The binder covers a surface of L-rhamnose mutarotase from Actinomycetes made of helices, which present alanines, acidic residues and a tryptophan, and of neighboring loops, one rich in glycine and proline.

The target's sequence is: MTTFPTTPVPIPANQHRSRRFGQVIGVHPEHRQEYLRLHAAVWPEVEAALTRANVRNYTIFIHDDLLFAYFEYVGDDLEADLASIAADPTTQRWWTHTDPCQRRLTDGPGGPWTEMTEVWHLD

The starting design, a helical minibinder of 82 residues, is: SELKEEIQALITKIDELLEFFKKNGPQYKKLYEAMLKRYKDILSAGLSDEVLYMQLYRALMAVKVAVRRVKKEMAKRLGIPQ

Backbone model:
Amino acid sequence: MTTFPTTPVPIPANQHRSRRFGQVIGVHPEHRQEYLRLHAAVWPEVEAALTRANVRNYTIFIHDDLLFAYFEYVGDDLEADLASIAADPTTQRWWTHTDPCQRRLTDGPGGPWTEMTEVWHLD
Amino acid sequence: SELKEEIQALITKIDELLEFFKKNGPQYKKLYEAMLKRYKDILSAGLSDEVLYMQLYRALMAVKVAVRRVKKEMAKRLGIPQ
């Protein structure tokens, strides 16, 4: 831990809670190609709902039967914004197509995706 | 199993929040009817437990937003800080 004297210097915004999220879920092998087909042309209203919810740089990687999502959040009320996505009727319909493709990796309370811990970051 | 218990917990919570919303947000009748319809459709769709869990979790999140709006409006009417 490094100790520094207090100075009248603005605190960078990124000194608050983490605004980066990493998540992992499985994809059923028999539905892998359907998942890829769906994401080759994500419905515009689904994209708009994510943008309105202050989600940025939403990226999904695939390796073997695992999907890795990364996104950044730039809003003020994460719970409310994520719930607004869940309330969007087009996004609800989108999930009826993607949920059967996905394979939940962990038991217990929480969403379908498993939250990952950020272990390192460089600006 | 554990997944079936988790599903039942989601159902119980959705039922509670929908009842709260119906009672305390009568001005939102159309929204209530839409959320209820979606919830019933999920329950009757013959989904595997895994897909059912995912769909119910997402439905719960939507109902939470609606309930939160009603709670904020109730607090304003009573002069309670948000």

All structures and effects on binding here are computed rather than measured, and may be mistaken. Each candidate is compared with the parent sequence, the best design up to that point. Replacements are always in the binder, and the partners they touch belong to the target.

What follows from E50Y, R58H and V65M, where E50 hydrogen-bonds to H28 and the R104 backbone, R58 lies against W95 and forms a salt bridge with D99, and V65 touches A83?

Computed binding goes down. Y50 keeps the backbone bond but loses H28, H58 only hydrogen-bonds to D99, and M65 adds contact with E79. Binder E6 also loses its salt bridge to R104, so lost polar pairings may outweigh the added packing.

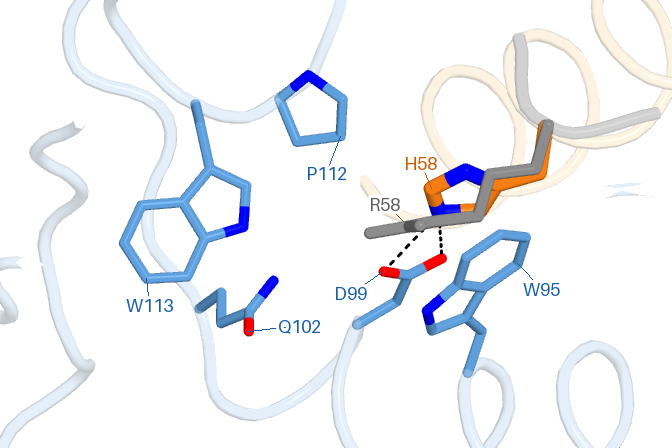
R58H is shown near target W95, D99 and P112, with the old side chain gray, the new one orange and target residues blue. Dashes in these pictures mark polar contacts in a single prediction; the discussion ignores those that don't recur across predictions.

Binder Y57 rests on G110, G111 and P112, beside R58 and its salt bridge. How do Y57L and R58F fare?

The pair is predicted to destabilize the complex greatly, leaving no reliable placement. Leucine lacks a flat ring to lay over glycines and phenylalanine cannot pair with D99; either could be responsible.

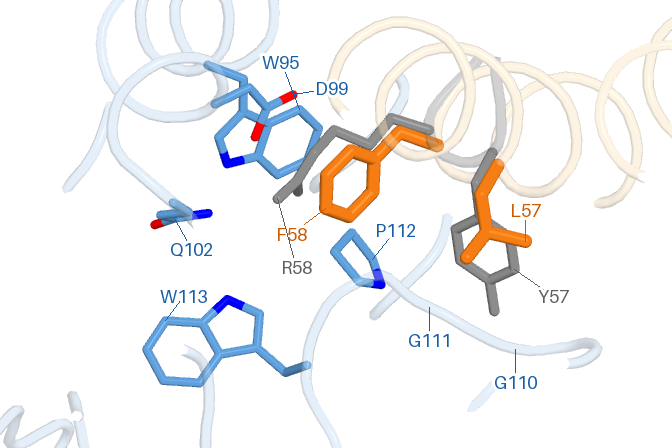
R58F and Y57L are overlaid on the parent pose near target W95, D99 and G110 to P112.

What about E50R, M54Q and R68K, given that E50 bonds to H28, M54 nestles among D99, Q102, R104 and P112, and R68 pairs with D77?

By the model, this candidate is far less likely to bind, and its position is uncertain. Target R104 may repel the new arginine, and glutamine may be too polar for methionine's niche.

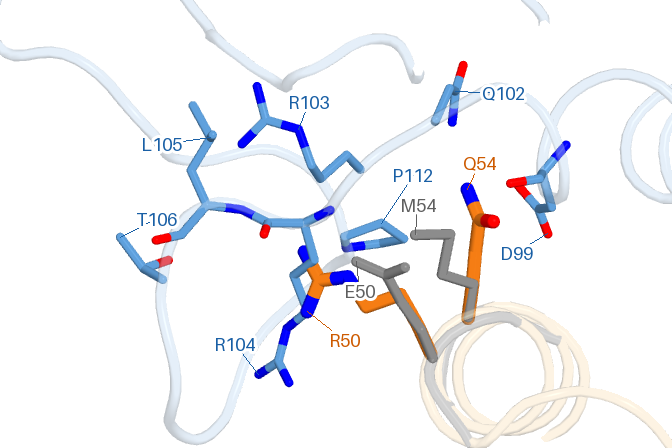
M54Q and E50R appear on the parent pose beside target D99, R104 and P112.

Binder E6 forms a salt bridge with R104, while Y53 lies on R104 and bonds to the G108 and G110 backbones, next to Y57. What do E6L, Y53S and Y57T do?

Computed binding drops steeply, with no dependable arrangement. Serine and threonine are probably too short to cover the loop as the tyrosines do.

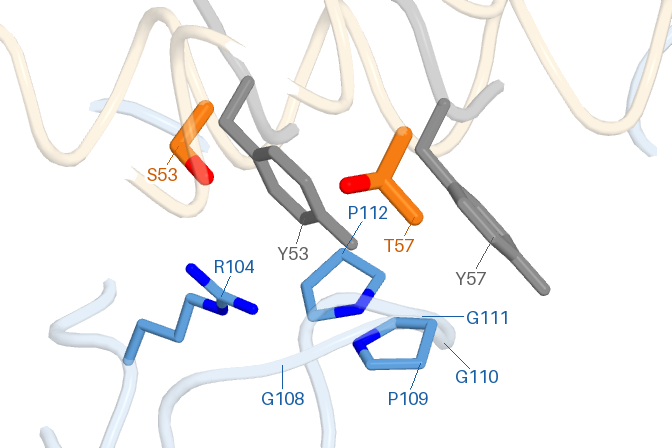
Y53S and Y57T are set on the parent pose with target R104 and G108 to P112.

On the binder's second helix, R38 bonds to the A86 backbone and touches Q92. What happens when R38L accompanies E50N, at the contact with H28?

The combination is predicted to be very harmful, and no clear pose emerges. Leucine's side chain cannot hydrogen-bond, and asparagine may fall short of H28.

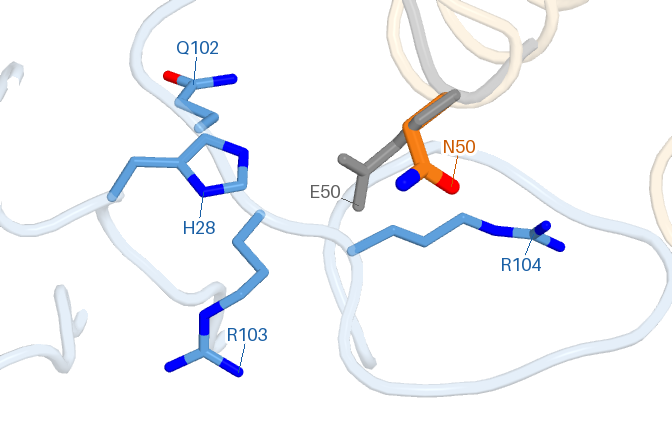
E50N is overlaid on the parent pose near target H28 and R104.

How does the complex respond to V51N, M54V and R68Y, where V51 touches D99 and P100, M54 fills the adjacent niche and R68 pairs with D77?

It is predicted to be strongly destabilized, with no trustworthy geometry. Less nonpolar packing and a lost charge pair are both plausible causes.

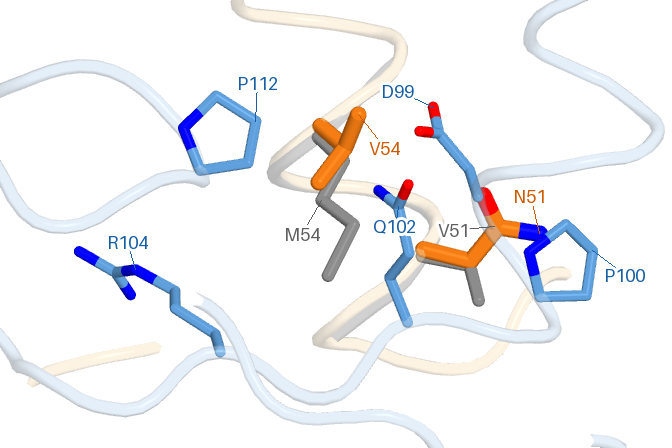
M54V and V51N sit on the parent pose among target D99, P100, R104 and P112.

What comes of R38T and Y57H, which shorten the side chains meeting A86 and the glycine-rich loop?

Binding becomes much less likely by the model, which cannot settle on a pose. Threonine may not reach A86, and histidine offers the loop a smaller, more polar ring.

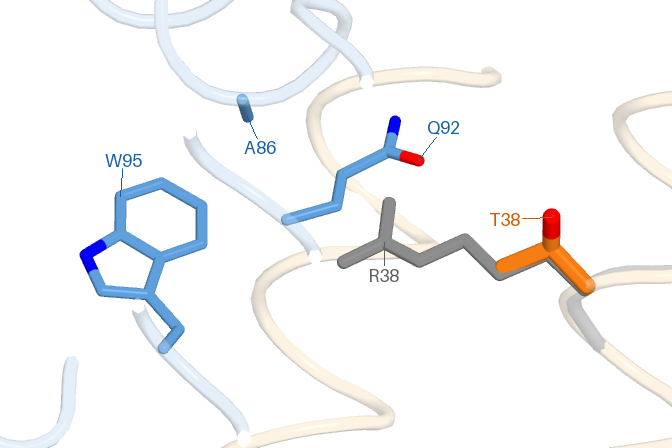
R38T is drawn on the parent pose with target A86, Q92 and W95.

What does R58Y do alone, putting a ring where arginine meets W95 and D99?

Computed binding falls sharply, and the new contacts cannot be assigned. Arginine probably suits this spot because it both lies along the tryptophan and offsets the aspartate's charge, which tyrosine cannot do.

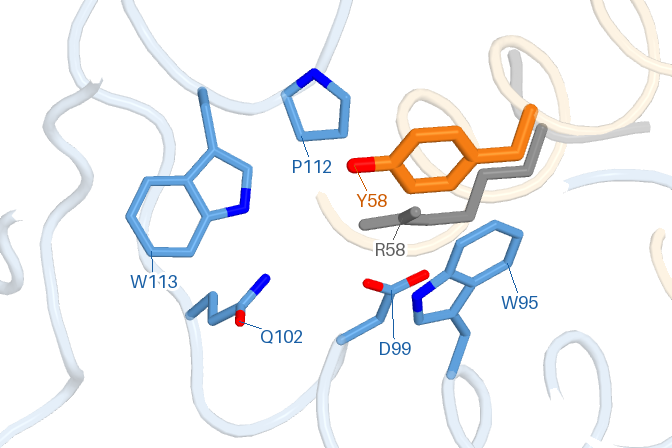
R58Y is placed on the parent pose beside target W95 and D99.

How do E50S, V65A and R68K affect a binder that uses these positions to meet H28, A83 and D77, respectively?

Together they are predicted to be very harmful, with no credible docking. Lysine keeps the charge, so serine's short reach is a reasonable suspect, though this candidate does not isolate it.

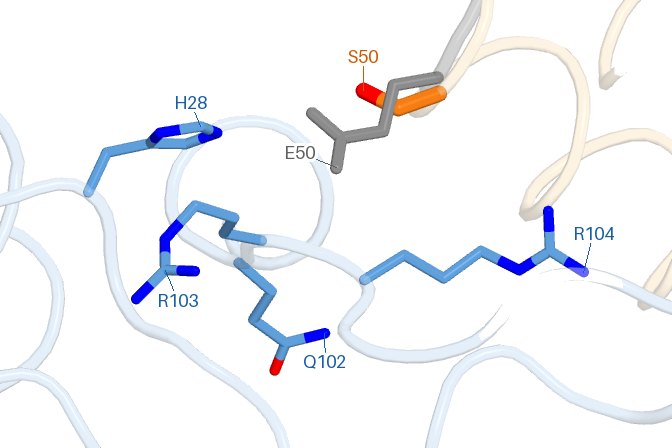
E50S appears on the parent pose near target H28 and R104.

Binder Q55 hydrogen-bonds to D99, R38 bonds to A86 and Y57 covers the loop. What is the effect of R38Q, Q55M and Y57T?

The model finds the candidate far less likely to bind and gives it no firm position. Methionine cannot reproduce glutamine's hydrogen bond, and losing the ring at 57 may again matter.

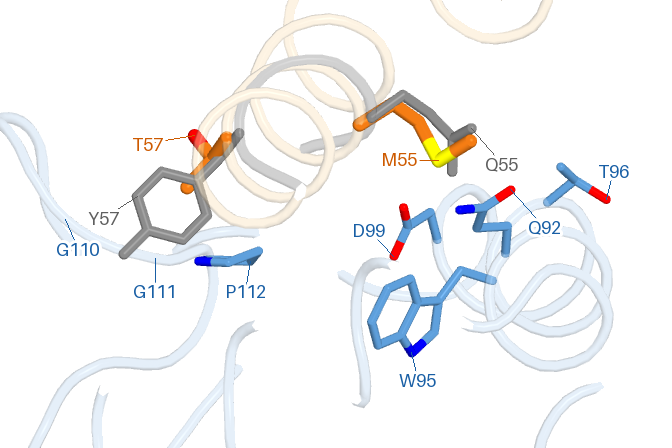
Y57T and Q55M are overlaid on the parent pose by target W95, D99 and G110 to P112.

What if R58N alone puts a small polar group in place of the arginine against W95 and D99?

This replacement is predicted to destabilize the complex severely, leaving its geometry unresolved. Taken with R58Y, it suggests that hydrogen-bonding ability is insufficient without arginine's charge and reach.

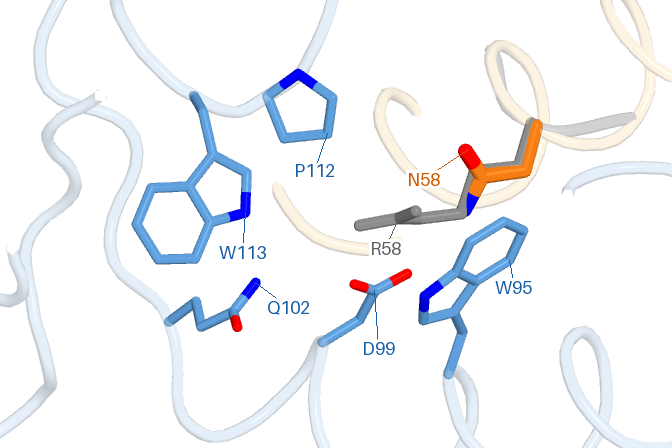
R58N is set on the parent pose with target W95 and D99.

On the binder's first helix, E2 sits near the similarly charged D107, and E6 pairs with R104 and bonds to the G108 backbone. How do E2I and E6R fare?

Computed binding goes up, and this becomes the parent sequence. I2 rests against D107, while R6 bonds to the D107 backbone and touches G108. Relief of repulsion near D107 may outweigh the lost salt bridge, although neither replacement is tested alone.

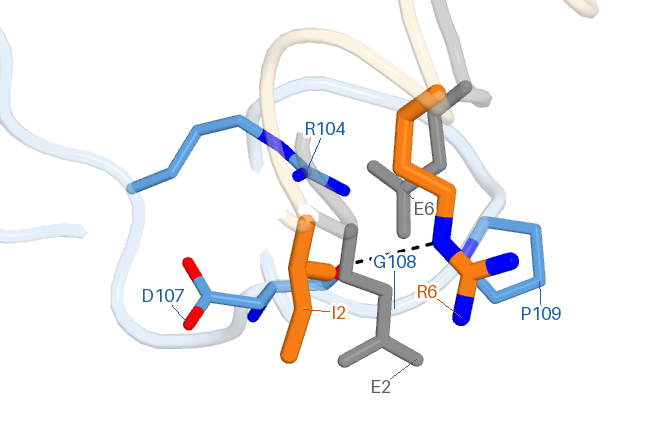
E6R and E2I are shown with target R104, D107 and G108.

What follows from R6M, R38H and Y57E, at the contacts with D107, A86 and the G110 and G111 pair?

The set is predicted to be very harmful, and no convincing pose remains. Both arginines' backbone bonds are at risk, and glutamate is probably a poor cover for the glycines.

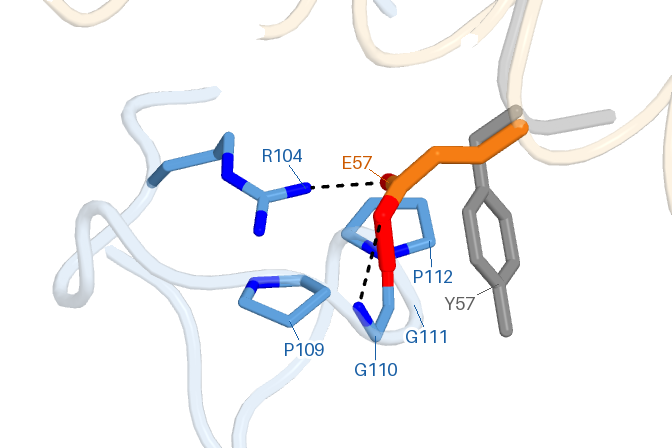
Y57E is shown beside target R104 and P109 to P112.

With I2 and R6 meeting D107, and R58 meeting W95 and D99, what do I2T, R6F and R58P bring?

Computed binding plunges, and the binder cannot be placed with confidence. Proline removes the charge that pairs with D99 and may also distort the binder's third helix.

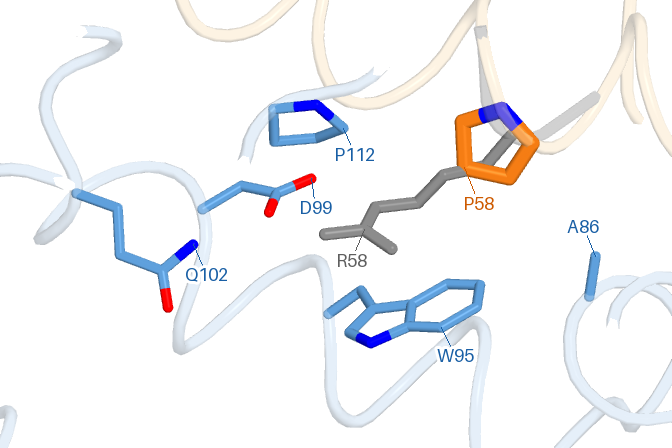
R58P is drawn on the parent pose near target W95, D99 and P112.

Binder A62 touches A87, R6 bonds to D107, and E50 bonds to H28 and the R104 backbone. What is the result of R6I, E50Q and A62G?

This candidate is much less likely to bind, by the model. I6 still touches G108 and Q50 keeps the R104 bond, but the bonds to D107 and H28 vanish, and G62 only grazes A86 and A87. These losses may add up, and glycine can also loosen a helix.

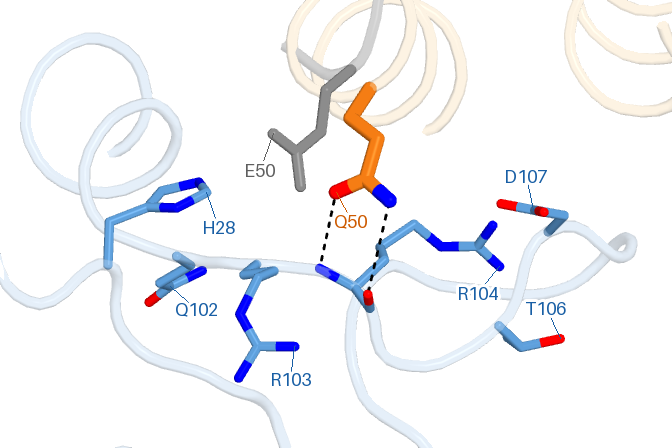
E50Q is shown with target H28, R103 and R104.

What does V65A do by itself, trimming the side chain that lies on A83?

It is predicted to stabilize the complex and is carried forward. A65 still touches A83, while binder Q55 gains a bond to the W95 backbone, and Y57 and R58 reach P112. A small shift in seating may explain this, since the local contact does not.

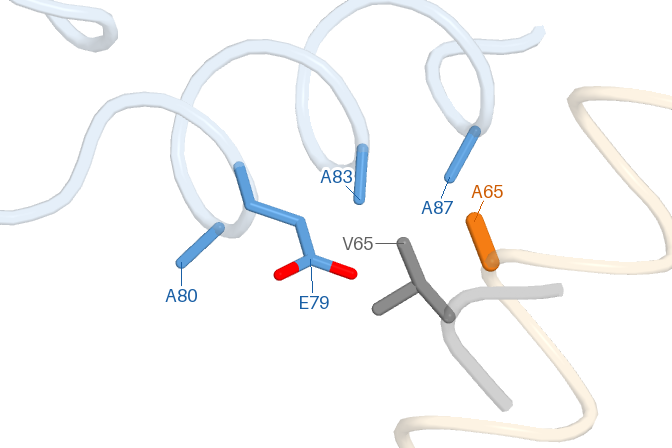
V65A is shown among target E79, A80, A83 and A87.

Binder L10 has no consistent target partner, and E50 now bonds to H28 and touches R103. How do L10W and E50N fare?

Computed binding goes down a long way. Neither new residue holds a lasting contact with the target, and R58 leaves P112. Losing H28 is a likely cause, though the bulky tryptophan could also disturb the binder's fold.

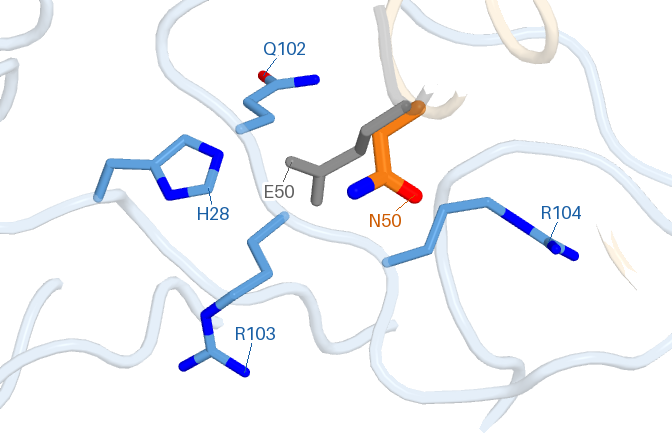
E50N is shown near target H28 and Q102 to R104.

What about L36V, A62V and A65V, where L36 has no regular target contact, A62 only brushes A86 and Q92, and A65 touches A83?

These replacements are predicted to be helpful, and all are kept. V36 makes no consistent contact either, but V62 lies against A86 and A87, V65 spans E79, A80 and A83, and binder M61 meets L82. Broader nonpolar packing may offset the hydrogen bonds that binder Q55 loses. Since V65A alone also raises computed binding, the preferred size at 65 may depend on its neighbors, or the other replacements may supply the gain.

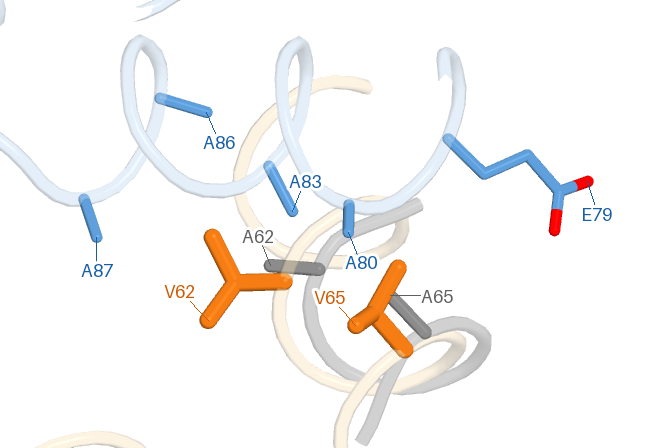
A65V and A62V are shown by target E79, A80, A83, A86 and A87, with the old binder laid onto the new pose.

That candidate is the best overall and, by the model, far more likely to bind than the start. It carries E2I, E6R, L36V and A62V, with position 65 back at valine.

Its sequence is: SILKERIQALITKIDELLEFFKKNGPQYKKLYEAMVKRYKDILSAGLSDEVLYMQLYRALMVVKVAVRRVKKEMAKRLGIPQ

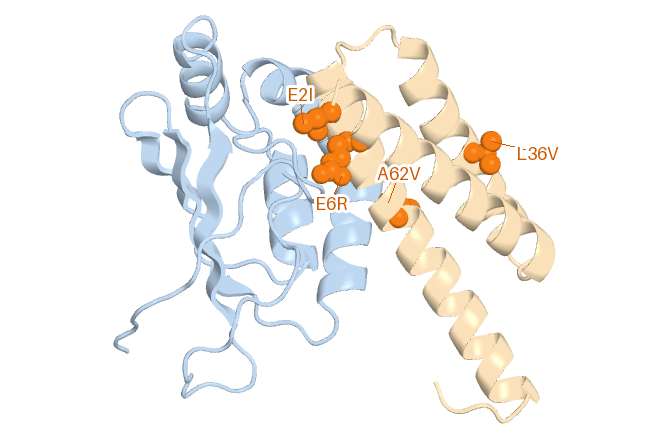
The whole final complex has the target pale blue, the binder pale orange and the side chains that differ from the start as orange spheres.

The predictions favor an interface carried mainly by the binder's third helix. The clearest preference is arginine at 58, against target W95 and D99, where tyrosine and asparagine are each predicted to be very harmful. Combined replacements suggest keeping glutamate at 50 for target H28, nonpolar V51 and M54 near target P100 and P112, and tyrosines at 53 and 57 over the glycine-rich loop. Farther along, the model favors valine at 62 and a small nonpolar residue at 65 against the target's alanine-rich helix, with binder R68 pairing with D77 and E79.

From the other helices, the predictions favor isoleucine at 2 together with arginine at 6 beside target D107, and retain R38 against target Q92. They argue against acidic residues at both 2 and 6, against shortening 50 or removing the tyrosine rings, and against glycine or proline in the main binding helix, although each of these warnings rests on several replacements made together.